Client: The target is the Pseudomonas killer suppression protein HigA: MSLDISYSDKKLRNICEKESVAKRHFPLAVVRTLHRRIDDICAADDLFDLPVTLDFLSRIPPGSFSIALSEGYSALFCAVDQKMPTDVHGNVNWQMVRRIKLVEISRDA

The starting design is this antibody Fv: VH: EVQLVESGGGLVQPGGSLRLSCAASGFTFNIGLMHWVRQAPGKGLEWVASIAPKRGRTYYADSVKGRFTISADTSKNTAYLQMNSLRAEDTAVYYCARRDQSGNRWFFLYWGQGTLVTVSS VL: DIQMTQSPSSLSASVGDRVTITCRASQSISRDLAWYQQKPGKAPKLLIYSADNLQSGVPSRFSGSRSGTDFTLTISSLQPEDFATYYCQQVFDIPYTFGQGTKVEIK

Modelled complex:
Amino acid sequence: MSLDISYSDKKLRNICEKESVAKRHFPLAVVRTLHRRIDDICAADDLFDLPVTLDFLSRIPPGSFSIALSEGYSALFCAVDQKMPTDVHGNVNWQMVRRIKLVEISRDA
Amino acid sequence: EVQLVESGGGLVQPGGSLRLSCAASGFTFNIGLMHWVRQAPGKGLEWVASIAPKRGRTYYADSVKGRFTISADTSKNTAYLQMNSLRAEDTAVYYCARRDQSGNRWFFLYWGQGTLVTVSS
Amino acid sequence: DIQMTQSPSSLSASVGDRVTITCRASQSISRDLAWYQQKPGKAPKLLIYSADNLQSGVPSRFSGSRSGTDFTLTISSLQPEDFATYYCQQVFDIPYTFGQGTKVEIK
């Protein structure tokens, strides 16, 4: 099983798939980092195969995490598995998550 | 208890080859990356290569790209570093390392004892 | 590639002193920085992760902080067992890179 990524809207999808589109919205360094992160996600079996740090923001289903991009930007994801894997305490079992959705890309205040 | 044990170091001539092994125990081998980090005598730490064992996705430092090959055998819980076309500057202690699997931490928590590779005429 | 510039390269201090080691990243790495301690003949040991989180089992005299791309390891009261070389490492992006190290010698 491999990670499956979806997007909250077409604009986010186009940003993640097309450098020319992404460059209109973000600095080049952020775009290059974003695309490296997406490439890593697409090649991974689970979140723990990623070569970069995840910041788990919420364990309450459906859960959320962020991945830092450059220049103070980050990408926010949530789990979207149809049958949400949870541990004995009812928290998201991130090791078993296979479907994630990119919700937004934002800059820290 | 997590354990990483390197083996396969030794003396080799320039242009030669050597294969290092990192035998792993105490964790689920297929989850997370395995890393090789080296340290030349009296020098600092240098990341060399990483592998995601299940899918076999690999990453290499530019200094070793094309000469070194990282691999993993999930049935033996072992990572390997095949080193070809060795040069004097490859002389180092080679460590294998791994992140904490259960704590959601991507920093190198577990390290082996290291194995010395000496490349000399 | 992300350069990690660590300073000082060495220092000498007395037991009880406050010791500060700094590491500067050549670009933003968020909080994706670790500090390691290495004693002669031994593998590195993780002290601080995510810039300012103390690893389990590490004495509370060790702490980390971040200001932008500048990262600091502080030993509040140096002990004899703290004689070692200290390294920072970024894990923000491949290739992972280490600072060149700071050797701490006890007077």
């Amino acid at each position: 099983m491999s990670l499956d990524i979806s997007y909250s809207d077409k604009k986010l999808r186009n940003i993640c798939e097309k450098e020319s589109v992404a460059k209109r919205h973000f600095p080049l360094a952020v775009v290059r980092t974003l695309h490296r992160r997406i490439d890593d996600i697409c090649a991974a079996d689970d979140l723990f195969d990623l070569p970069v740090t995840l910041d788990f923001l919420s364990r309450i289903p459906p859960g959320s995490f962020s991945i830092a991009l450059s220049e103070g930007y980050s990408a926010l994801f949530c789990a979207v598995d149809q049958k949400m894997p949870t541990d004995v305490h009812g928290n998201v079992n991130w090791q078993m998550v296979r479907r994630i959705k990119l919700v937004e890309i934002s800059r820290d205040a | 208890e997590v354990q990483l044990v390197e083996s396969g170091g030794g003396l080799v001539q320039p242009g030669g080859s050597l294969r290092l092994s990192c035998a792993a125990s105490g964790f689920t081998f297929n989850i997370g990356l395995m890393h090789w980090v080296r340290q030349a005598p009296g020098k600092g730490l240098e990341w060399v290569a990483s592998i995601a064992p299940k899918r076999g996705r690999t990453y290499y430092a530019d200094s070793v790209k094309g000469r070194f090959t990282i691999s993993a055998d999930t049935s033996k819980n072992t990572a390997y570093l095949q080193m070809n076309s060795l040069r004097a500057e490859d002389t180092a202690v080679y460590y294998c390392a791994r992140r904490d699997q259960s704590g959601n931490r991507w920093f190198f928590l577990y390290w082996g004892q290291g194995t010395l590779v000496t490349v000399s005429s | 590639d992300i350069q990690m510039t660590q300073s000082p390269s060495s220092l000498s201090a007395s037991v009880g002193d406050r010791v500060t080691i700094t590491c500067r990243a050549s670009q933003s790495i968020s909080r994706d920085l670790a500090w390691y301690q290495q004693k002669p003949g031994k593998a590195p040991k993780l002290l601080i992760y995510s810039a300012d989180n103390l690893q389990s089992g590490v004495p509370s005299r060790f702490s980390g902080s971040r200001s932008g791309t500048d990262f600091t390891l502080t030993i509040s009261s140096l002990q004899p067992e703290d004689f070692a070389t200290y390294y920072c490492q970024q894990v923000f992006d491949i290739p992972y890179t280490f600072g060149q190290g700071t050797k701490v010698e006890i007077k």

How does it sit?

Consultant: The structures and every shift in binding come from computation, with no experimental check. Numbering is sequential along each chain, with HC for heavy and LC for light.

The binder gathers around target residues 48–56. HC W106 in CDR-H3 lies across V52, T53, L54 and F56 and hydrogen-bonds to the L50 and V52 backbone. HC L33, HC Y59, LC I94 and LC Y96 surround target P51. To either side, HC R55 and R57 form salt bridges with target D45 and D40, and LC D93 with target R36 and R37. This is our first template.

Client: What does HC R99→G/Q101→G/W106→R do?

Consultant: Predicted binding is much weaker. The variant cannot be placed reliably, so its contacts are unknown. R99 and Q101 only graze the target, but glycines may loosen CDR-H3, while arginine brings charge to W106's largely nonpolar site.

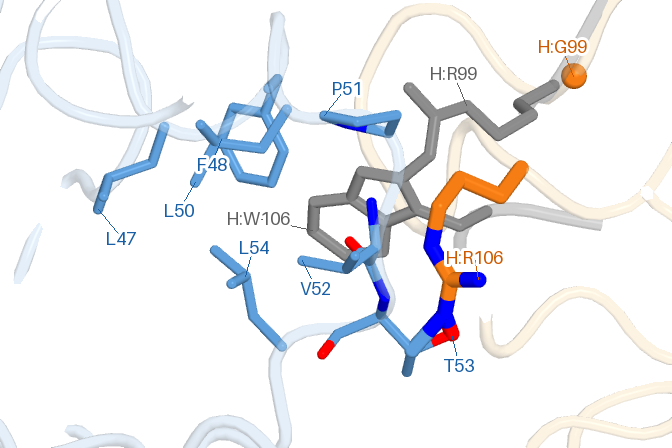
HC W106→R and R99→G near target L50–L54, with old side chains gray, new ones orange and target residues blue. Throughout, dashed lines are the polar contacts of just the one model drawn; only those that persist from model to model count as bonds in the text.

Client: And HC N30→Y with LC Y96→H?

Consultant: That is expected to reduce affinity. HC 30 loses a faint contact with target D49, while H96 keeps tyrosine's hydrogen bond to the target P51 backbone. HC K54 also ends up near target R98, and repulsion between them may contribute.

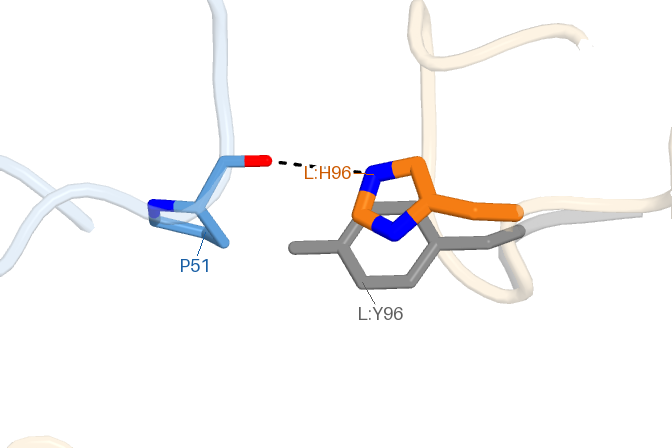
LC Y96→H beside target P51.

Client: What about LC V91→I/I94→F in CDR-L3?

Consultant: Predicted binding is weaker. I91 reaches target T53 more fully than valine does, and F94 still meets target P51, so local contacts do not explain the loss. HC K54 again approaches target R98.

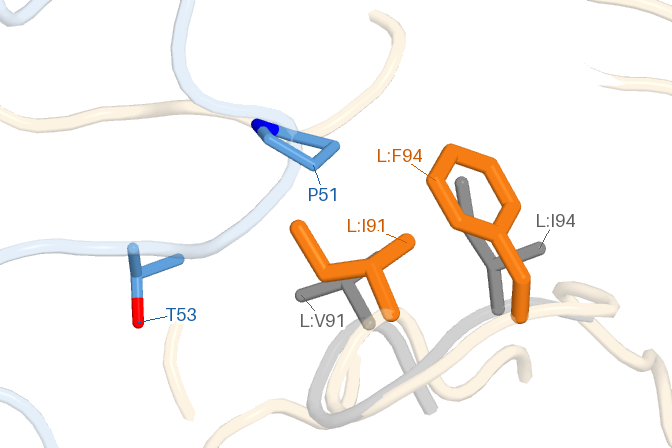
LC V91→I and I94→F with target P51 and T53.

Client: How does HC R99→G/W106→E with LC D32→L fare?

Consultant: It is expected to reduce affinity sharply, and no dependable bound structure emerges. LC D32 normally rests against target T53. Putting a carboxylate in W106's nonpolar site is a plausible cost, though the mutations cannot be separated.

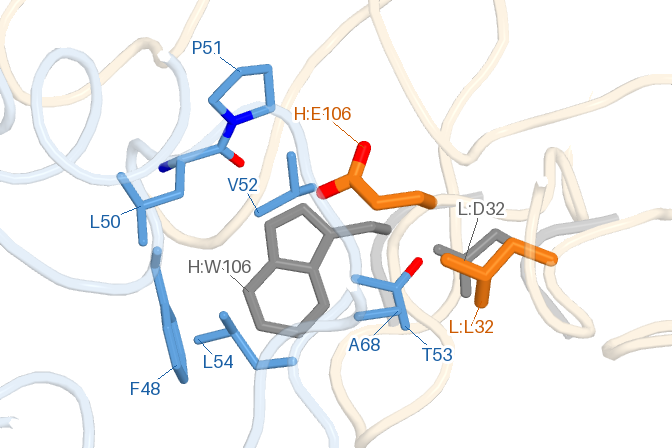
HC W106→E and LC D32→L around target L50–L54.

Client: And HC R55→Y with LC S28→L?

Consultant: Predicted binding weakens. Y55 still touches target D45 but loses arginine's salt bridge to it and the hydrogen bond to the A44 backbone. L28 gains contact with target E71, which apparently does not compensate.

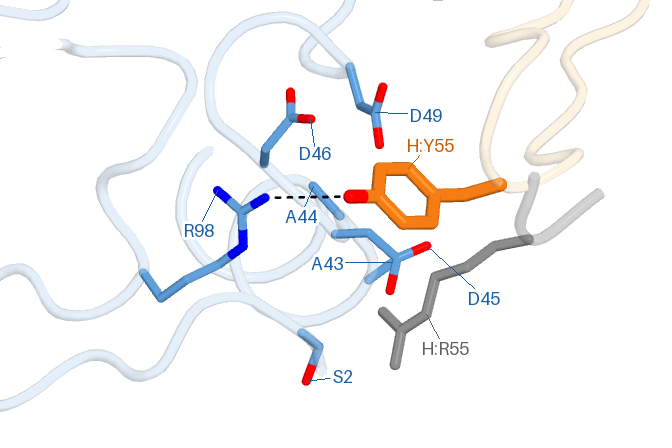
HC R55→Y near target A44, D45 and D46.

Client: What happens with HC K54→S/W106→R?

Consultant: A large drop in affinity is expected. R106 keeps the hydrogen bonds to target L50 and V52 but leaves T53, L54 and F56, and HC L33 slips off target P51. HC 54 is marginal as either residue, so I suspect the charge at 106.

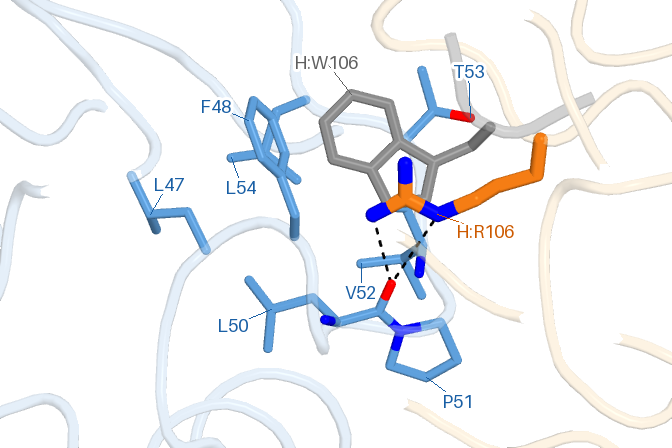
HC W106→R against target L50–L54.

Client: How about HC Q101→L with LC D93→W?

Consultant: Predicted binding is far weaker. W93 trades the salt bridges with target R36 and R37 for contact with T33 and R36, and LC I94 gains a backbone hydrogen bond to R36. L101 loses glutamine's faint contacts. Tryptophan may be too bulky, or CDR-H3 may need Q101.

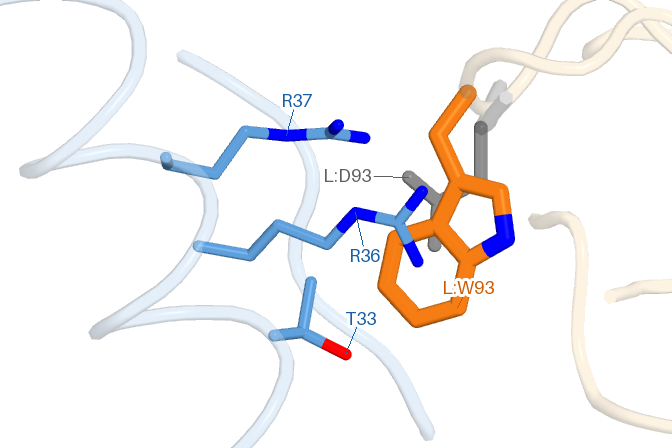
LC D93→W beside target T33, R36 and R37.

Client: What does HC L33→I with LC F92→M give?

Consultant: Much weaker predicted binding, with no trustworthy placement. In the template, L33 touches target D49 and P51, while F92 covers target A68 and L69 and its backbone hydrogen-bonds to R37.

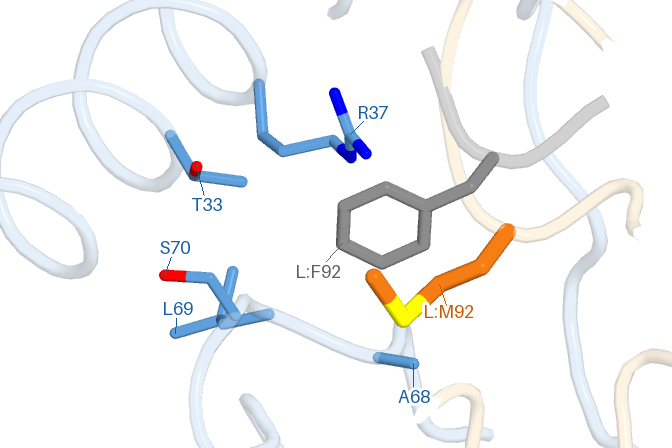
LC F92→M near target R37, A68 and L69.

Client: And HC L33→I with LC F92→L?

Consultant: Predicted binding is essentially unchanged. I33 keeps target D49 and P51 and adds L50. L92 keeps target A68, loses L69 and bonds through its backbone to T53 instead of R37, while HC W106 loses its bond to target L50. Only LC 92 differs from the previous variant, so leucine suits it better than methionine here, perhaps because it is less flexible.

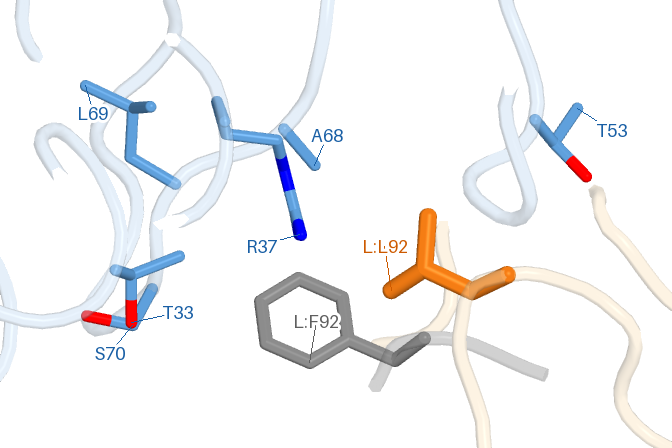
LC F92→L with target R37, T53, A68 and L69.

Client: What about HC I31→D/Y59→F with LC Y96→K?

Consultant: Affinity is expected to fall steeply. D31 gives up isoleucine's contact with target F48 and sits near the like-charged D46, a likely penalty. F59 and K96 keep their contacts with target P51, but HC W106 loses its bond to target L50, and HC K54 nears target R98.

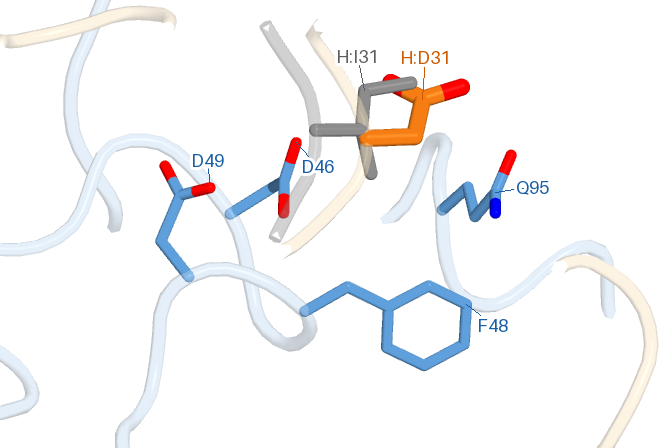
HC I31→D among target D46, F48 and Q95.

Client: And HC R57→K with LC I94→G?

Consultant: Predicted binding is much weaker, and the binder's position becomes uncertain. Lysine keeps the charge but may not reproduce arginine's pairing with target D40. Glycine removes the side chain that meets target P51. Either could matter.

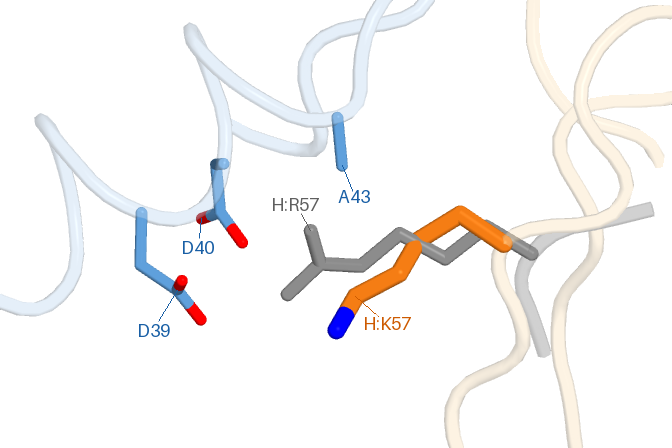
HC R57→K near target D40 and A43.

Client: How does HC R105→L/W106→Q/F107→Y do?

Consultant: It is expected to enhance affinity, and becomes the template. Q106 keeps the hydrogen bonds to target L50 and V52 and nestles against P51 and V52. L105 reaches target T53, where arginine has no lasting contact, and HC N104 now touches and hydrogen-bonds to target L54. Y107 stays clear of the target.

The credit is shared, but tryptophan is evidently dispensable. A neutral hydrogen-bond donor seems to suit this exposed backbone better than a charged side chain.

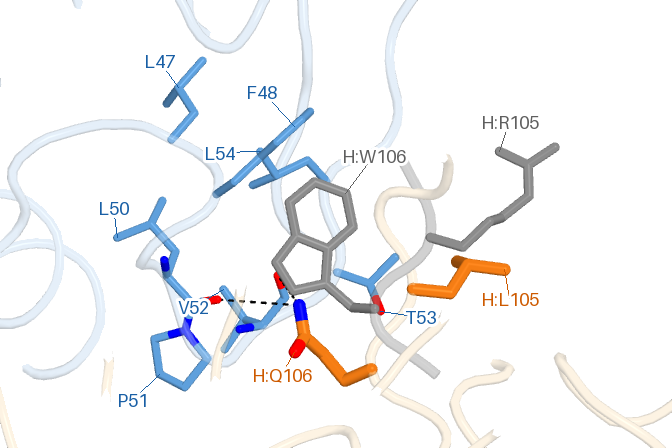
HC W106→Q and R105→L along target L50–L54.

Client: On that template, what does HC N30→R/R55→F/R99→I do?

Consultant: Predicted binding stays about level, so the template stands. F55 lies against target D45 and D46 without arginine's salt bridge or backbone bonds, and neither R30 nor I99 engages. HC K54 now pairs with target D46 and HC Y59 bonds to the target D49 backbone, possibly offsetting the losses.

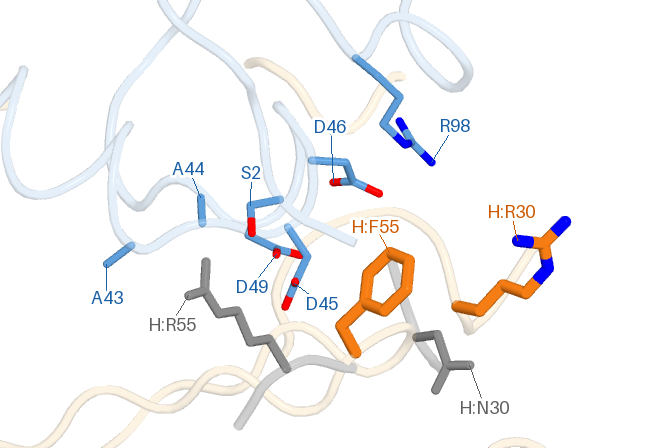
HC R55→F and N30→R near target D45, D46 and D49.

Client: What about LC S28→D/D93→F?

Consultant: Predicted binding is stronger, and both mutations join the template. Unlike serine, D28 reaches target S70 and hydrogen-bonds to the E71 backbone. F93 replaces the salt bridges with contact along target T33, R36 and R37, and LC I94 gains a backbone bond to R36, though HC L105 leaves target T53. Those salt bridges are thus not essential, but D28 may be supplying the gain.

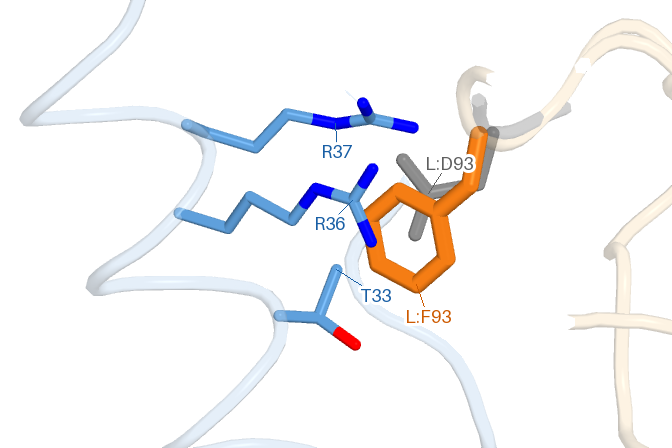
LC D93→F against target T33, R36 and R37.

Client: And HC G103→Y with LC D32→L?

Consultant: Little change in affinity is expected, and neither is kept. Y103 merely brushes target F56, much as glycine does F48. L32 sits closer against target T53, but HC N104 loses a hydrogen bond to target L54, so the effects may cancel.

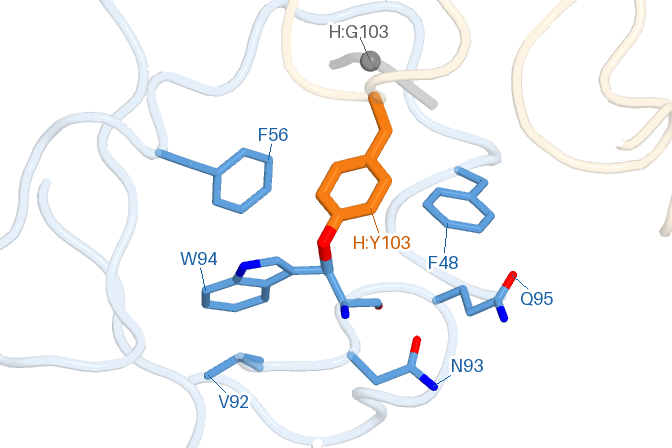
HC G103→Y near target F48 and F56.

Client: What happens with LC F92→L/F93→I/Y96→H?

Consultant: Predicted binding drops greatly, with no reliable complex to inspect. The template's phenylalanines cover target T33, R36, R37, A68 and S70, and Y96 bonds to target P51. L92 is tolerated in an earlier variant, so I93, H96 or the combination is the likelier cause.

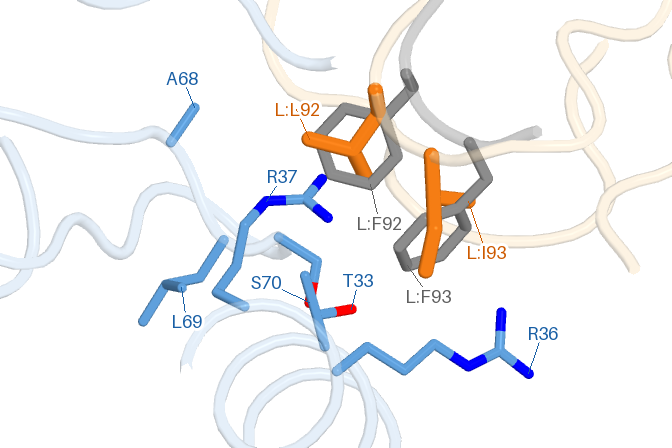
LC F92→L and F93→I near target T33, R36, R37 and A68–S70.

Client: How about HC Y59→M with LC F93→Q?

Consultant: This pair is expected to enhance affinity and is carried into the template. M59 keeps the contact with target P51, and HC L33 regains target D49, which it leaves in the previous template. Q93 touches just target R36, less than phenylalanine covers. Methionine may fit the proline better, or polar glutamine may suit the arginine-rich helix.

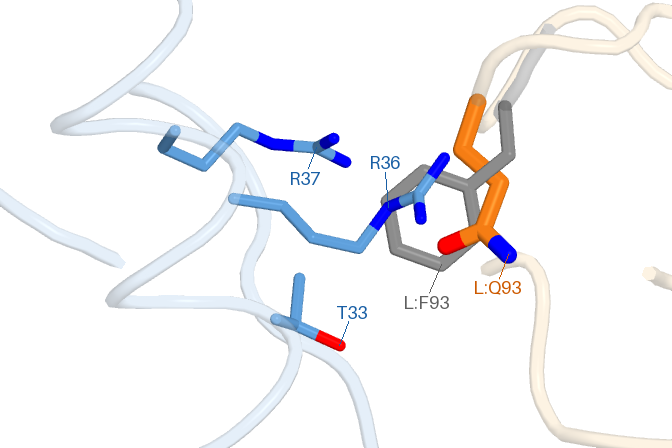
LC F93→Q beside target T33, R36 and R37.

Client: And HC S102→Y with LC Q93→F?

Consultant: Predicted binding is weaker. F93 recovers target T33 and R37, but LC F92 loses target L69. Y102 lacks even serine's slight contact with target F48, and HC R99 loses the hydrogen bond it makes to that residue's backbone in the template. This fits a preference for glutamine at LC 93, although Y102 could be responsible.

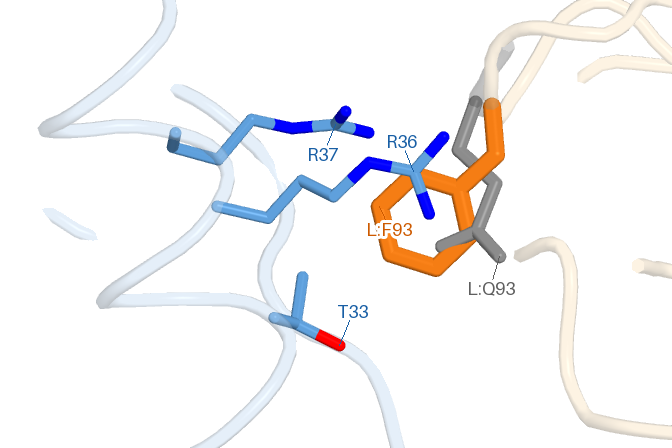
LC Q93→F with target T33, R36 and R37.

Client: Which design is best overall?

Consultant: The one carrying HC Y59→M/R105→L/W106→Q/F107→Y and LC S28→D/D93→Q. Its predicted binding is much stronger than the starting design's, and its interface is modelled with confidence.

Its sequence is: VH: EVQLVESGGGLVQPGGSLRLSCAASGFTFNIGLMHWVRQAPGKGLEWVASIAPKRGRTMYADSVKGRFTISADTSKNTAYLQMNSLRAEDTAVYYCARRDQSGNLQYFLYWGQGTLVTVSS VL: DIQMTQSPSSLSASVGDRVTITCRASQDISRDLAWYQQKPGKAPKLLIYSADNLQSGVPSRFSGSRSGTDFTLTISSLQPEDFATYYCQQVFQIPYTFGQGTKVEIK

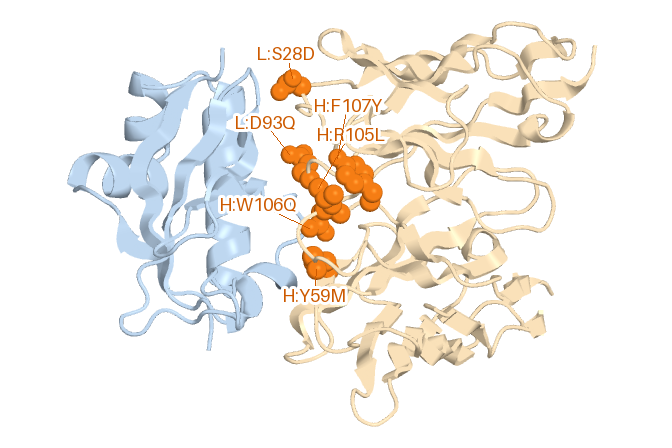
The final complex, with the target pale blue, the binder pale orange and side chains that differ from the start as orange spheres.

Client: What does this target want from a binder?

Consultant: The predictions favor neutral hydrogen-bonding side chains along the target's L50–L54 backbone, supplied by HC Q106, HC N104 and LC Y96. They favor nonpolar ones around target P51 (HC L33, HC M59, LC I94), at F48 (HC I31) and over A68–S70 (LC F92). At the edges, they favor HC R57 opposite target D40, HC R55 beside D45, LC D28 at the E71 backbone and, tentatively, neutral LC Q93 against R36.

They disfavor variants with charge at HC 106, an acid at HC 31, methionine at LC 92, tryptophan at LC 93, or glycine at HC 99 or LC 94. Since the mutations come in groups, most of these single-position preferences remain inferences.